User: What chemical problem does a binder face at this site on the putative cysteine synthase from Sinorhizobium fredii?

Target: MLHTTVTQLIGQTPVMSIDVPGRNATLVLKIEKNNPGGSMKDRMARSMVIAALQDGRLPPGGTIVESSSGNTGTGLALAALEFGLRFIAVVDHHAAPDKIRMMRALGAEIRYVEGDFREDEVAVVERQRLAAQLGAQLPGALFMNQSDNPANPEGYTGLVDELVAQLPDGIDAFVGCVGTGGSMTGISQRLKRNNPAVRTIAVEPAGSIVFGKPGHPYYQSGTGTPAGDEVGKVLDYGCIDEGVQVTDTQAFETARYIARRKGLLVGGSTGGAIYKALEFIGAGKLTGTVVTTVADGGEKYLGTIFDEEWMAKRRLLDPAIAAQLDGWLFGKARAA

Starting minibinder: SPEELFRQAYKYLLMGRFEEALKRLEEVVKENPDHPRALYNIALVHFWQGNTEKSIETFERAIEVDPSNVIYWAWLAFLLYRTGRPEEARKVLEEGLQRFPESERLKELLERLKKE

Modelled complex:
């Protein structure tokens, strides 16, 4: 297909399988890092902007505002450029410089909040407050408000349509990360509409509060809800069969493992989802076709997850994780 | 029904499936040629697909159908300006401001054009 705009390149992402024949399962990776902005958030960013333009909340040449120093910010910067809008990204000083540079390269305006923040905790409340203030005060501006925007989960229905076409024999389970809840909700609702028996498992960082566990700091970016923030209003708990936690060590060692064994550079949240998917497969809790997403690429984490010194300084290395993964992938369920 | 077709078009828009959305919107206009909301969305889709002249024509039609909606004037002027037709954009903005003298959006767009 010959496309004429960059937002037309969003979606139609490939799938890659990892067979686990000793467990009667296949892990299917939906390669969302192939979107033009580098992540699955391109889908929801386009959706939120189109919704606001279509219903008149956002005028021509207007300004979109969002609290993001990550993939949502990149997706919105791309959408704003393509649809002739200004984009103000509200960030704090812990934002990764390369993420800021990417947004600036796509024409985003950067606004910093003030204050002291820990490395593994960002000023989410203050960023959201400033974003809402800018959206309300600047003429022709609109705070996208991804955590409470129904166009967020709606942006992922096309992902499921692609999966159904790519996997005509069916999908038995989906294992996905939960941040705002947009992708988990949008994907799970659509999958269950097609097949109510599909298992849907939400993965959050250990220390995230989405499923009621005590909050503590974590290094996984773009996923979870930290202590002091509210769970995204777009999250539909009713479409999630189970919520589980994954440690930073489990997530990051799995990302490193997949890079070494499959040549696929995945981000930290993807490592967490793969770890939990394989753990469930290894325990016999999931069989058949188990889908997860490669939400973003590991190229963004070369200075962190894929840097031995960075991992060692934070005590995140654990060689036992690779042995666990080998056991789940290459071990066999005990024969009766 | 036209409501069901419009709902289907909306879902396709959010997926970025502009061809499918346009098909449903055109069916709405086939049944009601003076449906301003459908004309508005058709014009947006044409713009997003790079069909600039069709977008301009459809916004002009939307203004004919409902001249009281200031957003149609703003879009037409913006699209003319963005596509290298600033004198036509200025004329649209000036006519719009005669009808909507208090419109901050039209005033802002006119100020941008004067800086060019």
């Amino acid at each position: 297909m010959l496309h004429t705009t960059v937002t037309q390149l969003i979606g139609q992402t490939p799938v890659m399988s990892i067979d686990v024949p000793g467990r009667n399962a296949t892990l299917v990776l939906k390669i969302e890092k192939n979107n033009p902005g580098g992540s699955m958030k391109d889908r929801m960013a386009r959706s939120m902007v189109i919704a606001a333009l279509q219903d008149g909340r956002l005028p021509p040449g207007g300004t979109i505002v969002e609290s993001s120093s990550g993939n949502t910010g990149t997706g919105l910067a791309l959408a704003a450029l393509e649809f002739g809008l200004r984009f103000i990204a509200v960030v704090d000083h812990h934002a990764a410089p390369d993420k800021i540079r990417m947004m600036r390269a796509l024409g985003a305006e950067i606004r910093y909040v003030e204050g002291d923040f820990r490395e593994d905790e960002v000023a989410v409340v203050e960023r959201q407050r400033l974003a809402a203030q800018l959206g309300a005060q600047l003429p022709g501006a609109l705070f996208m408000n991804q955590s409470d925007n129904p166009a967020n989960p709606e942006g992922y229905t096309g992902l499921v349509d692609e999966l159904v076409a790519q996997l005509p024999d069916g999908i038995d389970a989906f294992v996905g990360c939960v941040g705002t809840g947009g992708s988990m909700t949008g994907i799970s609702q659509r999958l269950k509409r097609n097949n109510p028996a599909v298992r849907t498992i939400a993965v959050e960082p250990a220390g995230s509060i989405v499923f009621g566990k005590p909050g503590h700091p974590y290094y996984q970016s773009g996923t979870g809800t930290p202590a002091g923030d509210e769970v995204g209003k777009v999250l539909d708990y009713g479409c999630i069969d189970e919520g589980v936690q994954v440690t930073d060590t489990q997530a990051f060692e799995t990302a490193r493992y997949i890079a070494r064994r499959k040549g696929l550079l995945v981000g930290g949240s993807t490592g967490g989802a793969i770890y939990k998917a394989l753990e469930f497969i290894g325990a016999g809790k999931l069989t058949g076709t188990v889908v997860t997403t490669v939400a973003d690429g590991g190229e963004k984490y070369l200075g962190t997850i894929f840097d031995e010194e960075w991992m060692a300084k934070r005590r995140l290395l654990d060689p036992a994780i690779a042995a666990q993964l080998d056991g789940w992938l290459f071990g066999k369920a005990r024969a009766a | 029904s036209p409501e069901e077709l419009f709902r289907q078009a909306y879902k396709y828009l959010l997926m970025g499936r502009f061809e499918e959305a346009l098909k449903r919107l055109e069916e709405v206009v086939k049944e009601n040629p003076d449906h301003p909301r459908a004309l508005y969305n058709i014009a947006l889709v044409h713009f997003w697909q790079g069909n600039t002249e069709k977008s301009i024509e459809t916004f002009e039609r939307a203004i004919e159908v409902d001249p009281s909606n200031v957003i149609y004037w703003a879009w037409l002027a913006f699209l003319l300006y963005r596509t290298g037709r600033p004198e036509e954009a200025r004329k649209v903005l000036e006519e719009g401001l005669q009808r909507f003298p208090e419109s901050e959006r039209l005033k802002e767009l006119l100020e941008r054009l004067k800086k060019e």

Model: It has to cover nonpolar side chains while satisfying the polar groups among them. The target's helices present Ile50, Leu53 and Phe83 alongside Gln54, Glu154 and Asp161, and a loop offers Pro59, Pro60 and exposed backbone. All structures and binding outcomes here are computed, not measured.

User: Binder Ile71, in helix 5, rests on target Pro59. How does I71V stack up against the start?

Model: Slightly behind it in predicted binding. Val71 loses Pro59 and only grazes target Gly56, probably because it is shorter. The start remains the template, the best design so far and the basis for each new candidate.

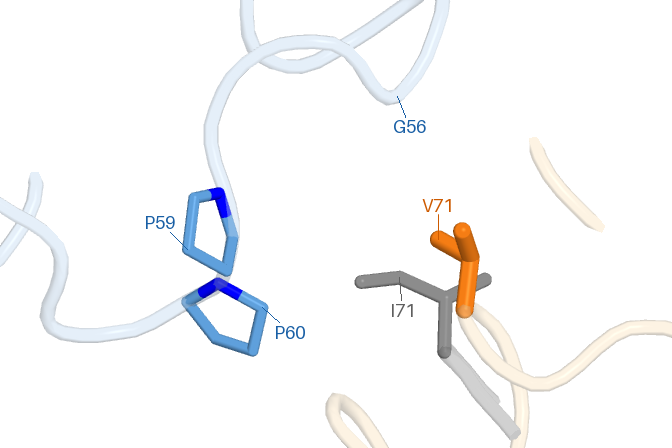
I71V near target Gly56, Pro59 and Pro60, with the old side chain gray, the new one orange and target residues blue. Each close-up shows one of several predicted models, with close polar atoms joined by dashes; some don't hold up in repeat predictions, and the text doesn't count them.

User: T58L changes a helix 4 residue with no lasting target contact, and I71L replaces the isoleucine on target Pro59. Weaker or stronger together?

Model: Slightly stronger, as modelled, and this becomes the template. Leu71 lies against target Gly56, Leu58 stays off the interface, and binder Tyr40 gains a hydrogen bond to the backbone of target Gln54. Leucine's different branching may adjust the fit, but neither edit can be credited alone.

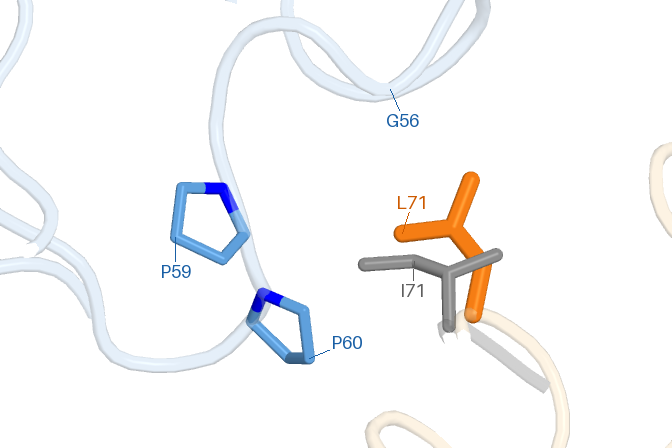
I71L beside target Gly56, Pro59 and Pro60.

User: L58T reverts that noncontacting position, while R82Q replaces an arginine brushing target Leu81, Glu82 and Gly84. Improvement or regression?

Model: A slight predicted regression. Neither new residue holds a target contact, and binder Tyr40 loses its new bond. Arginine's reach and charge may suit the area around Glu82, though the reversion could also be responsible.

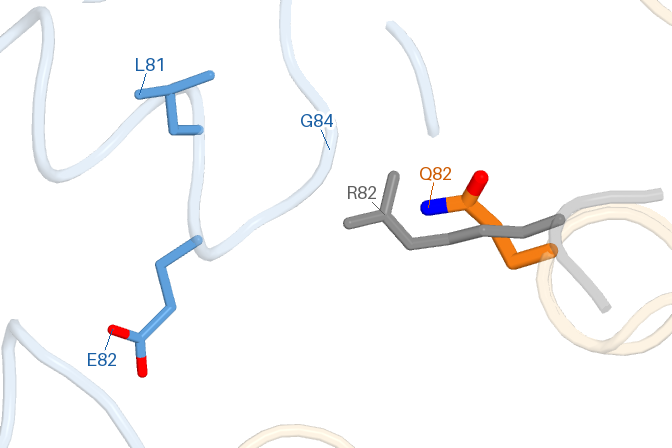
R82Q with target Leu81, Glu82 and Gly84.

User: Binder Asn41, in helix 3, hydrogen-bonds to target Gln54. Does a candidate with N41Q and L58T lose affinity?

Model: Yes, predicted affinity falls. Gln41 touches Gln54 without the hydrogen bond, and binder Tyr40 lets go of that residue's backbone. The extra methylene plausibly misplaces the amide, although N41Q is not tested alone.

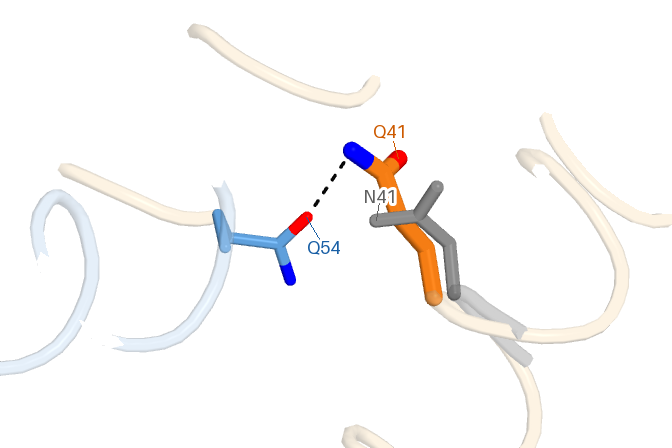
N41Q next to target Gln54.

User: Binder Gly50, in a loop, skims target Thr5, and Arg105, in binder helix 7, lies on target Pro59. Briefly, how do G50Q and R105Y change binding?

Model: They leave computed binding about as it is, so the template stays. Gln50 settles on Thr5, while Tyr105 meets target Pro59, Pro60 and Gly140 and bonds to the Pro60 backbone. These gains may be offset, since binder Tyr40 loses its bond to target Gln54 and binder Lys11 nears the similarly charged target Arg193.

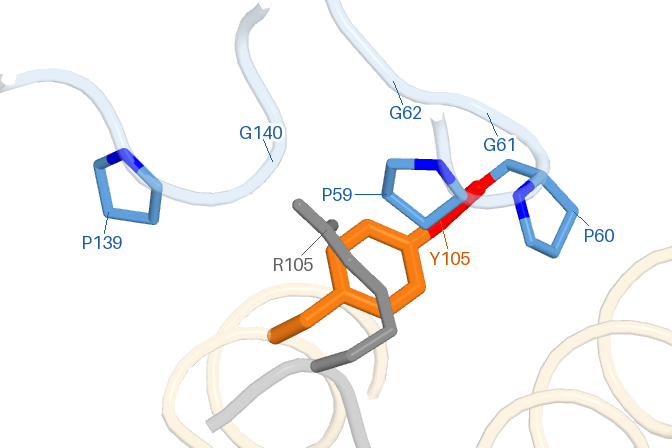
R105Y among target Pro59, Pro60, Gly61 and Gly140.

User: Binder Phe47, in helix 3, leans on target Phe83. How does F47Y with L58T compare with the template?

Model: Roughly level in the prediction, and it is not kept. Tyr47 only brushes target Glu82, Phe83 and Gly84. Binder Tyr40 and Asn41 lose their hydrogen bonds to target Gln54, while binder Arg112 gains packing against target Gly61. The contacts do not explain why the losses cost so little.

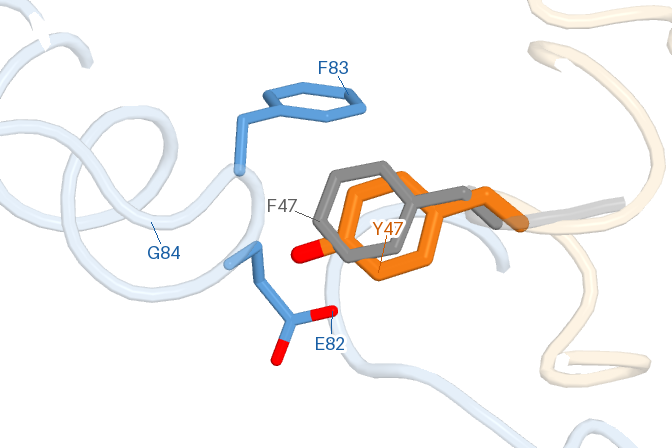
F47Y near target Glu82, Phe83 and Gly84.

User: Binder Ala74, in helix 5, sits against target Pro60. Is binding weaker or stronger with A74V and L58T?

Model: Stronger, by prediction, making this the template, with Thr58 restored. Val74 still meets Pro60, and binder Arg105 gains a bond to the backbone of target Arg57, though binder Arg112 loses its bond to target Gly61. Valine probably fills the space against the proline ring better, as earlier candidates carrying L58T show no gain.

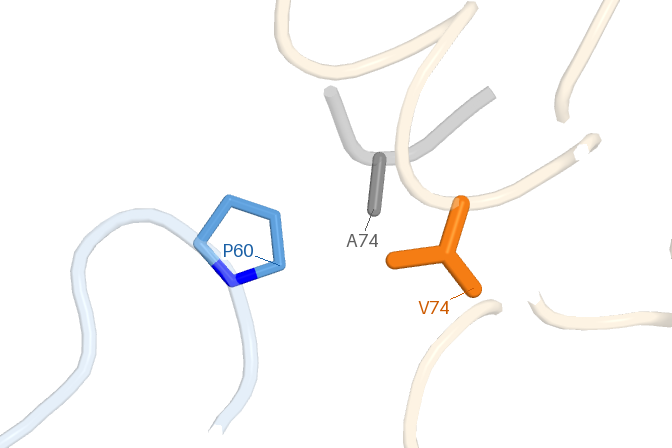
A74V against target Pro60.

User: Does V74G, which removes that side chain from target Pro60, cost affinity?

Model: Yes, modelled affinity drops. Gly74 hardly reaches Pro60, and the binder's bonds to the backbone of target Gln54 and Arg57 disappear. This lone edit supports a need for nonpolar bulk here, though glycine may also loosen the helix.

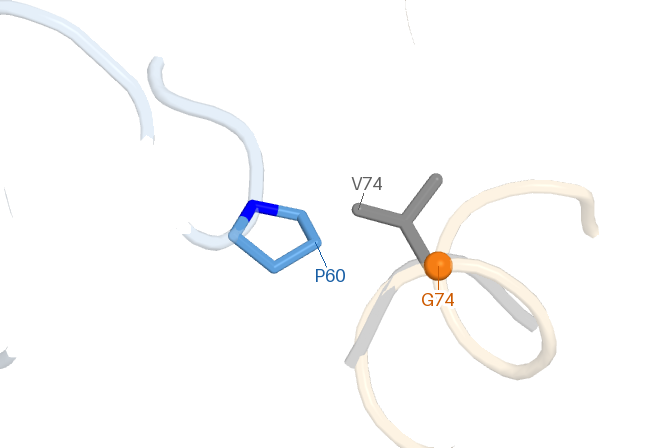
V74G at target Pro60, with the old binder laid onto the new pose.

User: Binder Leu44, in helix 3, contacts target Gln54. Is L44F, with V74A at the target Pro60 contact, an improvement or a regression?

Model: A large regression in predicted binding. Phe44 touches target Leu53 and Gln54, and Ala74 keeps Pro60, but the same backbone bonds are lost. The ring may crowd the area around Gln54, compounding the loss of valine.

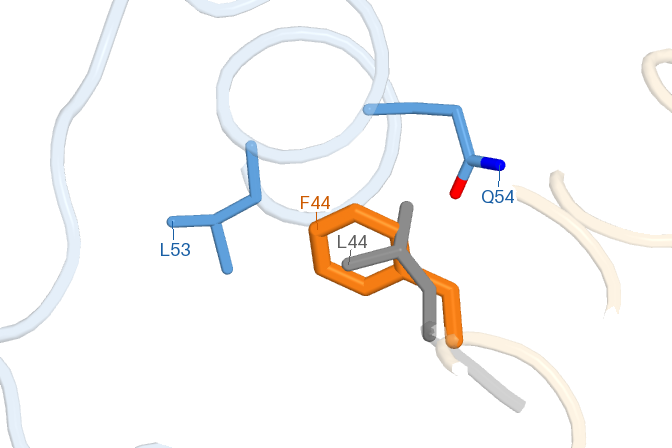
L44F beside target Leu53 and Gln54.

User: Binder Phe78, in helix 5, covers target Pro60 and Gly61. Does pairing F78Y with V74A lose affinity?

Model: Yes, affinity is expected to fall. Tyr78 keeps those contacts and adds a hydrogen bond to the backbone of target Gly84, yet the bonds to the target's Gln54 and Arg57 backbone again go missing. The smaller residue at binder position 74 could account for the decline, so tyrosine's own effect is unclear.

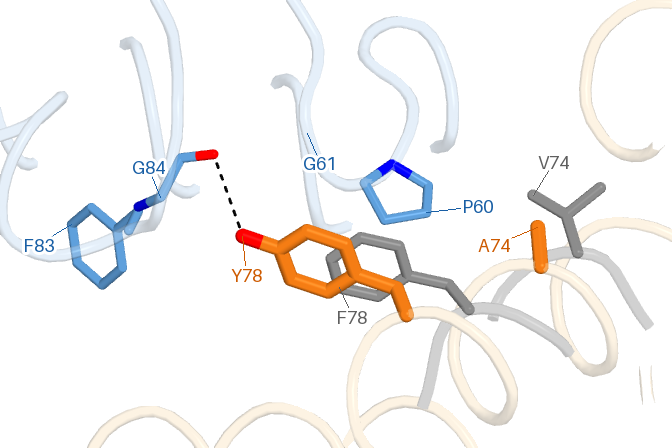
F78Y and V74A with target Pro60, Gly61, Phe83 and Gly84.

User: Binder Arg37, in helix 3, has no stable target contact. What does R37Y do to binding when V74A also trims the side chain on target Pro60?

Model: The pair erodes predicted binding. Tyr37 hydrogen-bonds to target Gln54 and Ala74 stays on Pro60, but Gln54 loses its backbone bond from binder Tyr40 and its packing with binder Leu44. The added bond apparently cannot make up for the other changes.

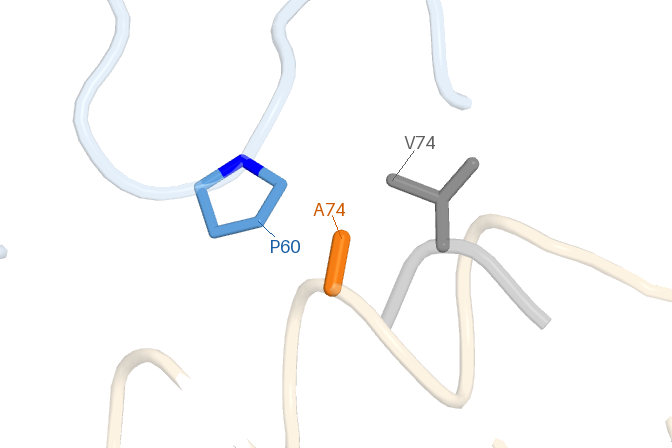
V74A facing target Pro60.

User: In binder helix 1, Lys11 forms a salt bridge with target Glu154, and Leu13 contacts target Ile50 and Gln54. Gln49, in binder helix 3, has no regular partner. Where does a candidate with K11R, L13M and Q49E stand against the template?

Model: Slightly ahead in computed binding, so all three edits carry forward. Glu49 makes a backbone hydrogen bond with target Thr4, and binder Leu14, Phe47 and Arg112 gain contacts with target Ser47, Phe83 and Gly61, respectively. However, Arg11 trades the salt bridge for a position near the positive target Arg193, and Met13 only grazes its partners. The scattered gains may narrowly outweigh these losses.

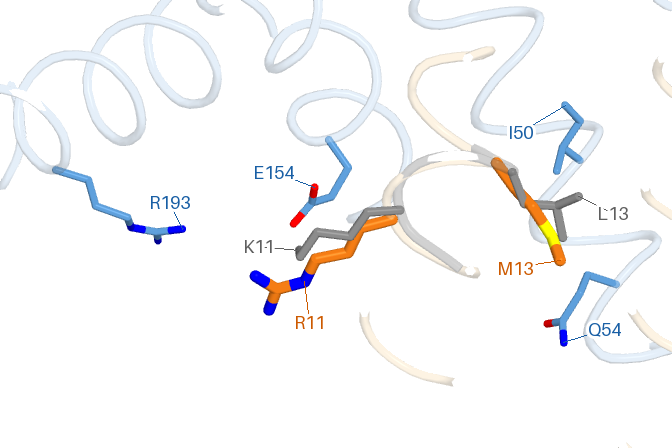
K11R and L13M with target Ile50, Gln54, Glu154 and Arg193.

User: Binder Trp48, in helix 3, nestles against target Ile50, Leu53 and Phe83, while binder Glu19 and Thr52 make no persistent contact. Weaker or stronger with E19D, W48F and T52D?

Model: Stronger, as predicted, and this becomes the template. Phe48 keeps the same partners, and neither aspartate engages the target. Binder Met13 now rests on target Gln54, while the bond to target Thr4 is lost. The smaller ring may fit this nonpolar patch more comfortably, but the aspartates could contribute indirectly.

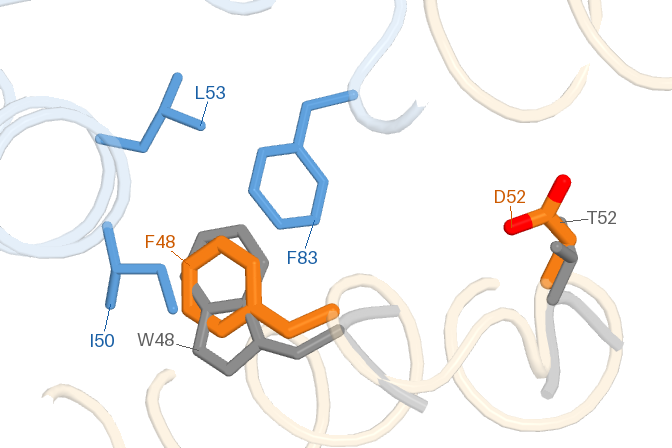
W48F and T52D, shown with target Ile50, Leu53 and Phe83.

User: Binder Trp75, in helix 5, spans target Leu53 and Pro60. Is W75F an improvement or a regression?

Model: Neither, as predicted binding is on par, and the template keeps tryptophan. Phe75 reaches both partners, suggesting that a smaller ring suffices. Elsewhere contacts are traded: binder Tyr40 loses its bond to the Leu53 backbone, for example, while binder Glu49 regains target Thr4.

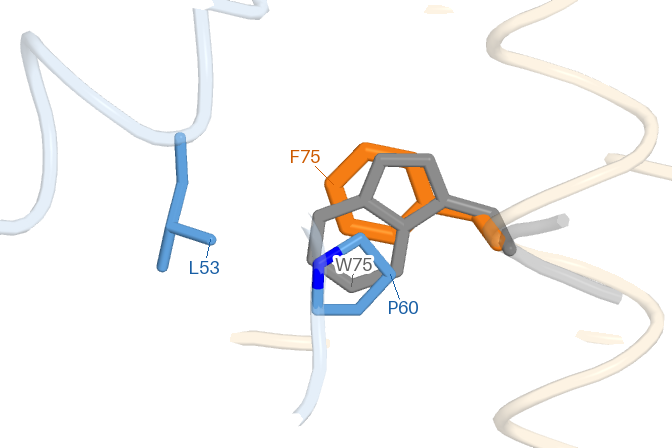
W75F against target Leu53 and Pro60.

User: Which design is best overall?

Model: The one carrying K11R, L13M, E19D, W48F, Q49E, T52D, I71L and A74V. It is predicted to bind far better than the start, and its interface is modelled with confidence.

Sequence: SPEELFRQAYRYMLMGRFDEALKRLEEVVKENPDHPRALYNIALVHFFEGNDEKSIETFERAIEVDPSNVLYWVWLAFLLYRTGRPEEARKVLEEGLQRFPESERLKELLERLKKE

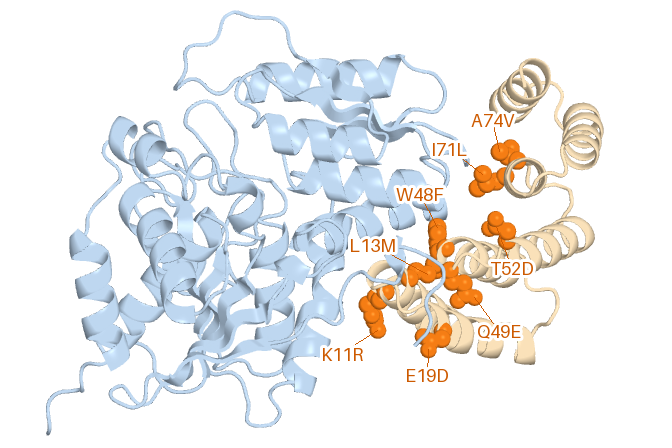
The final complex, with the target pale blue, the binder pale orange and side chains that differ from the start as orange spheres.

User: What does this target want from a binder?

Model: The predictions favor nonpolar side chains of suitable size. Against target Pro60, binder position 74 does best with valine among the residues tried, supported by aromatic rings at 75 and 78. Binder Phe47 and Phe48 cover target Phe83, with Phe48 also reaching target Ile50 and Leu53. Binder Tyr10, Leu14, Met15 and Phe18 extend the packing, though no edit tests them.

The favored polar arrangement has binder Tyr40 and Asn41 hydrogen-bonding around target Gln54, binder Arg82, Arg105 and Arg112 reaching target backbone, and binder Arg17 pairing with target Asp161.

The predictions argue against shrinking binder Val74 or putting valine at 71 and, less certainly because the edits come paired, against phenylalanine at 44 or glutamine at 41 or 82. An added hydrogen bond is no assurance of better predicted binding when existing contacts are lost along with it.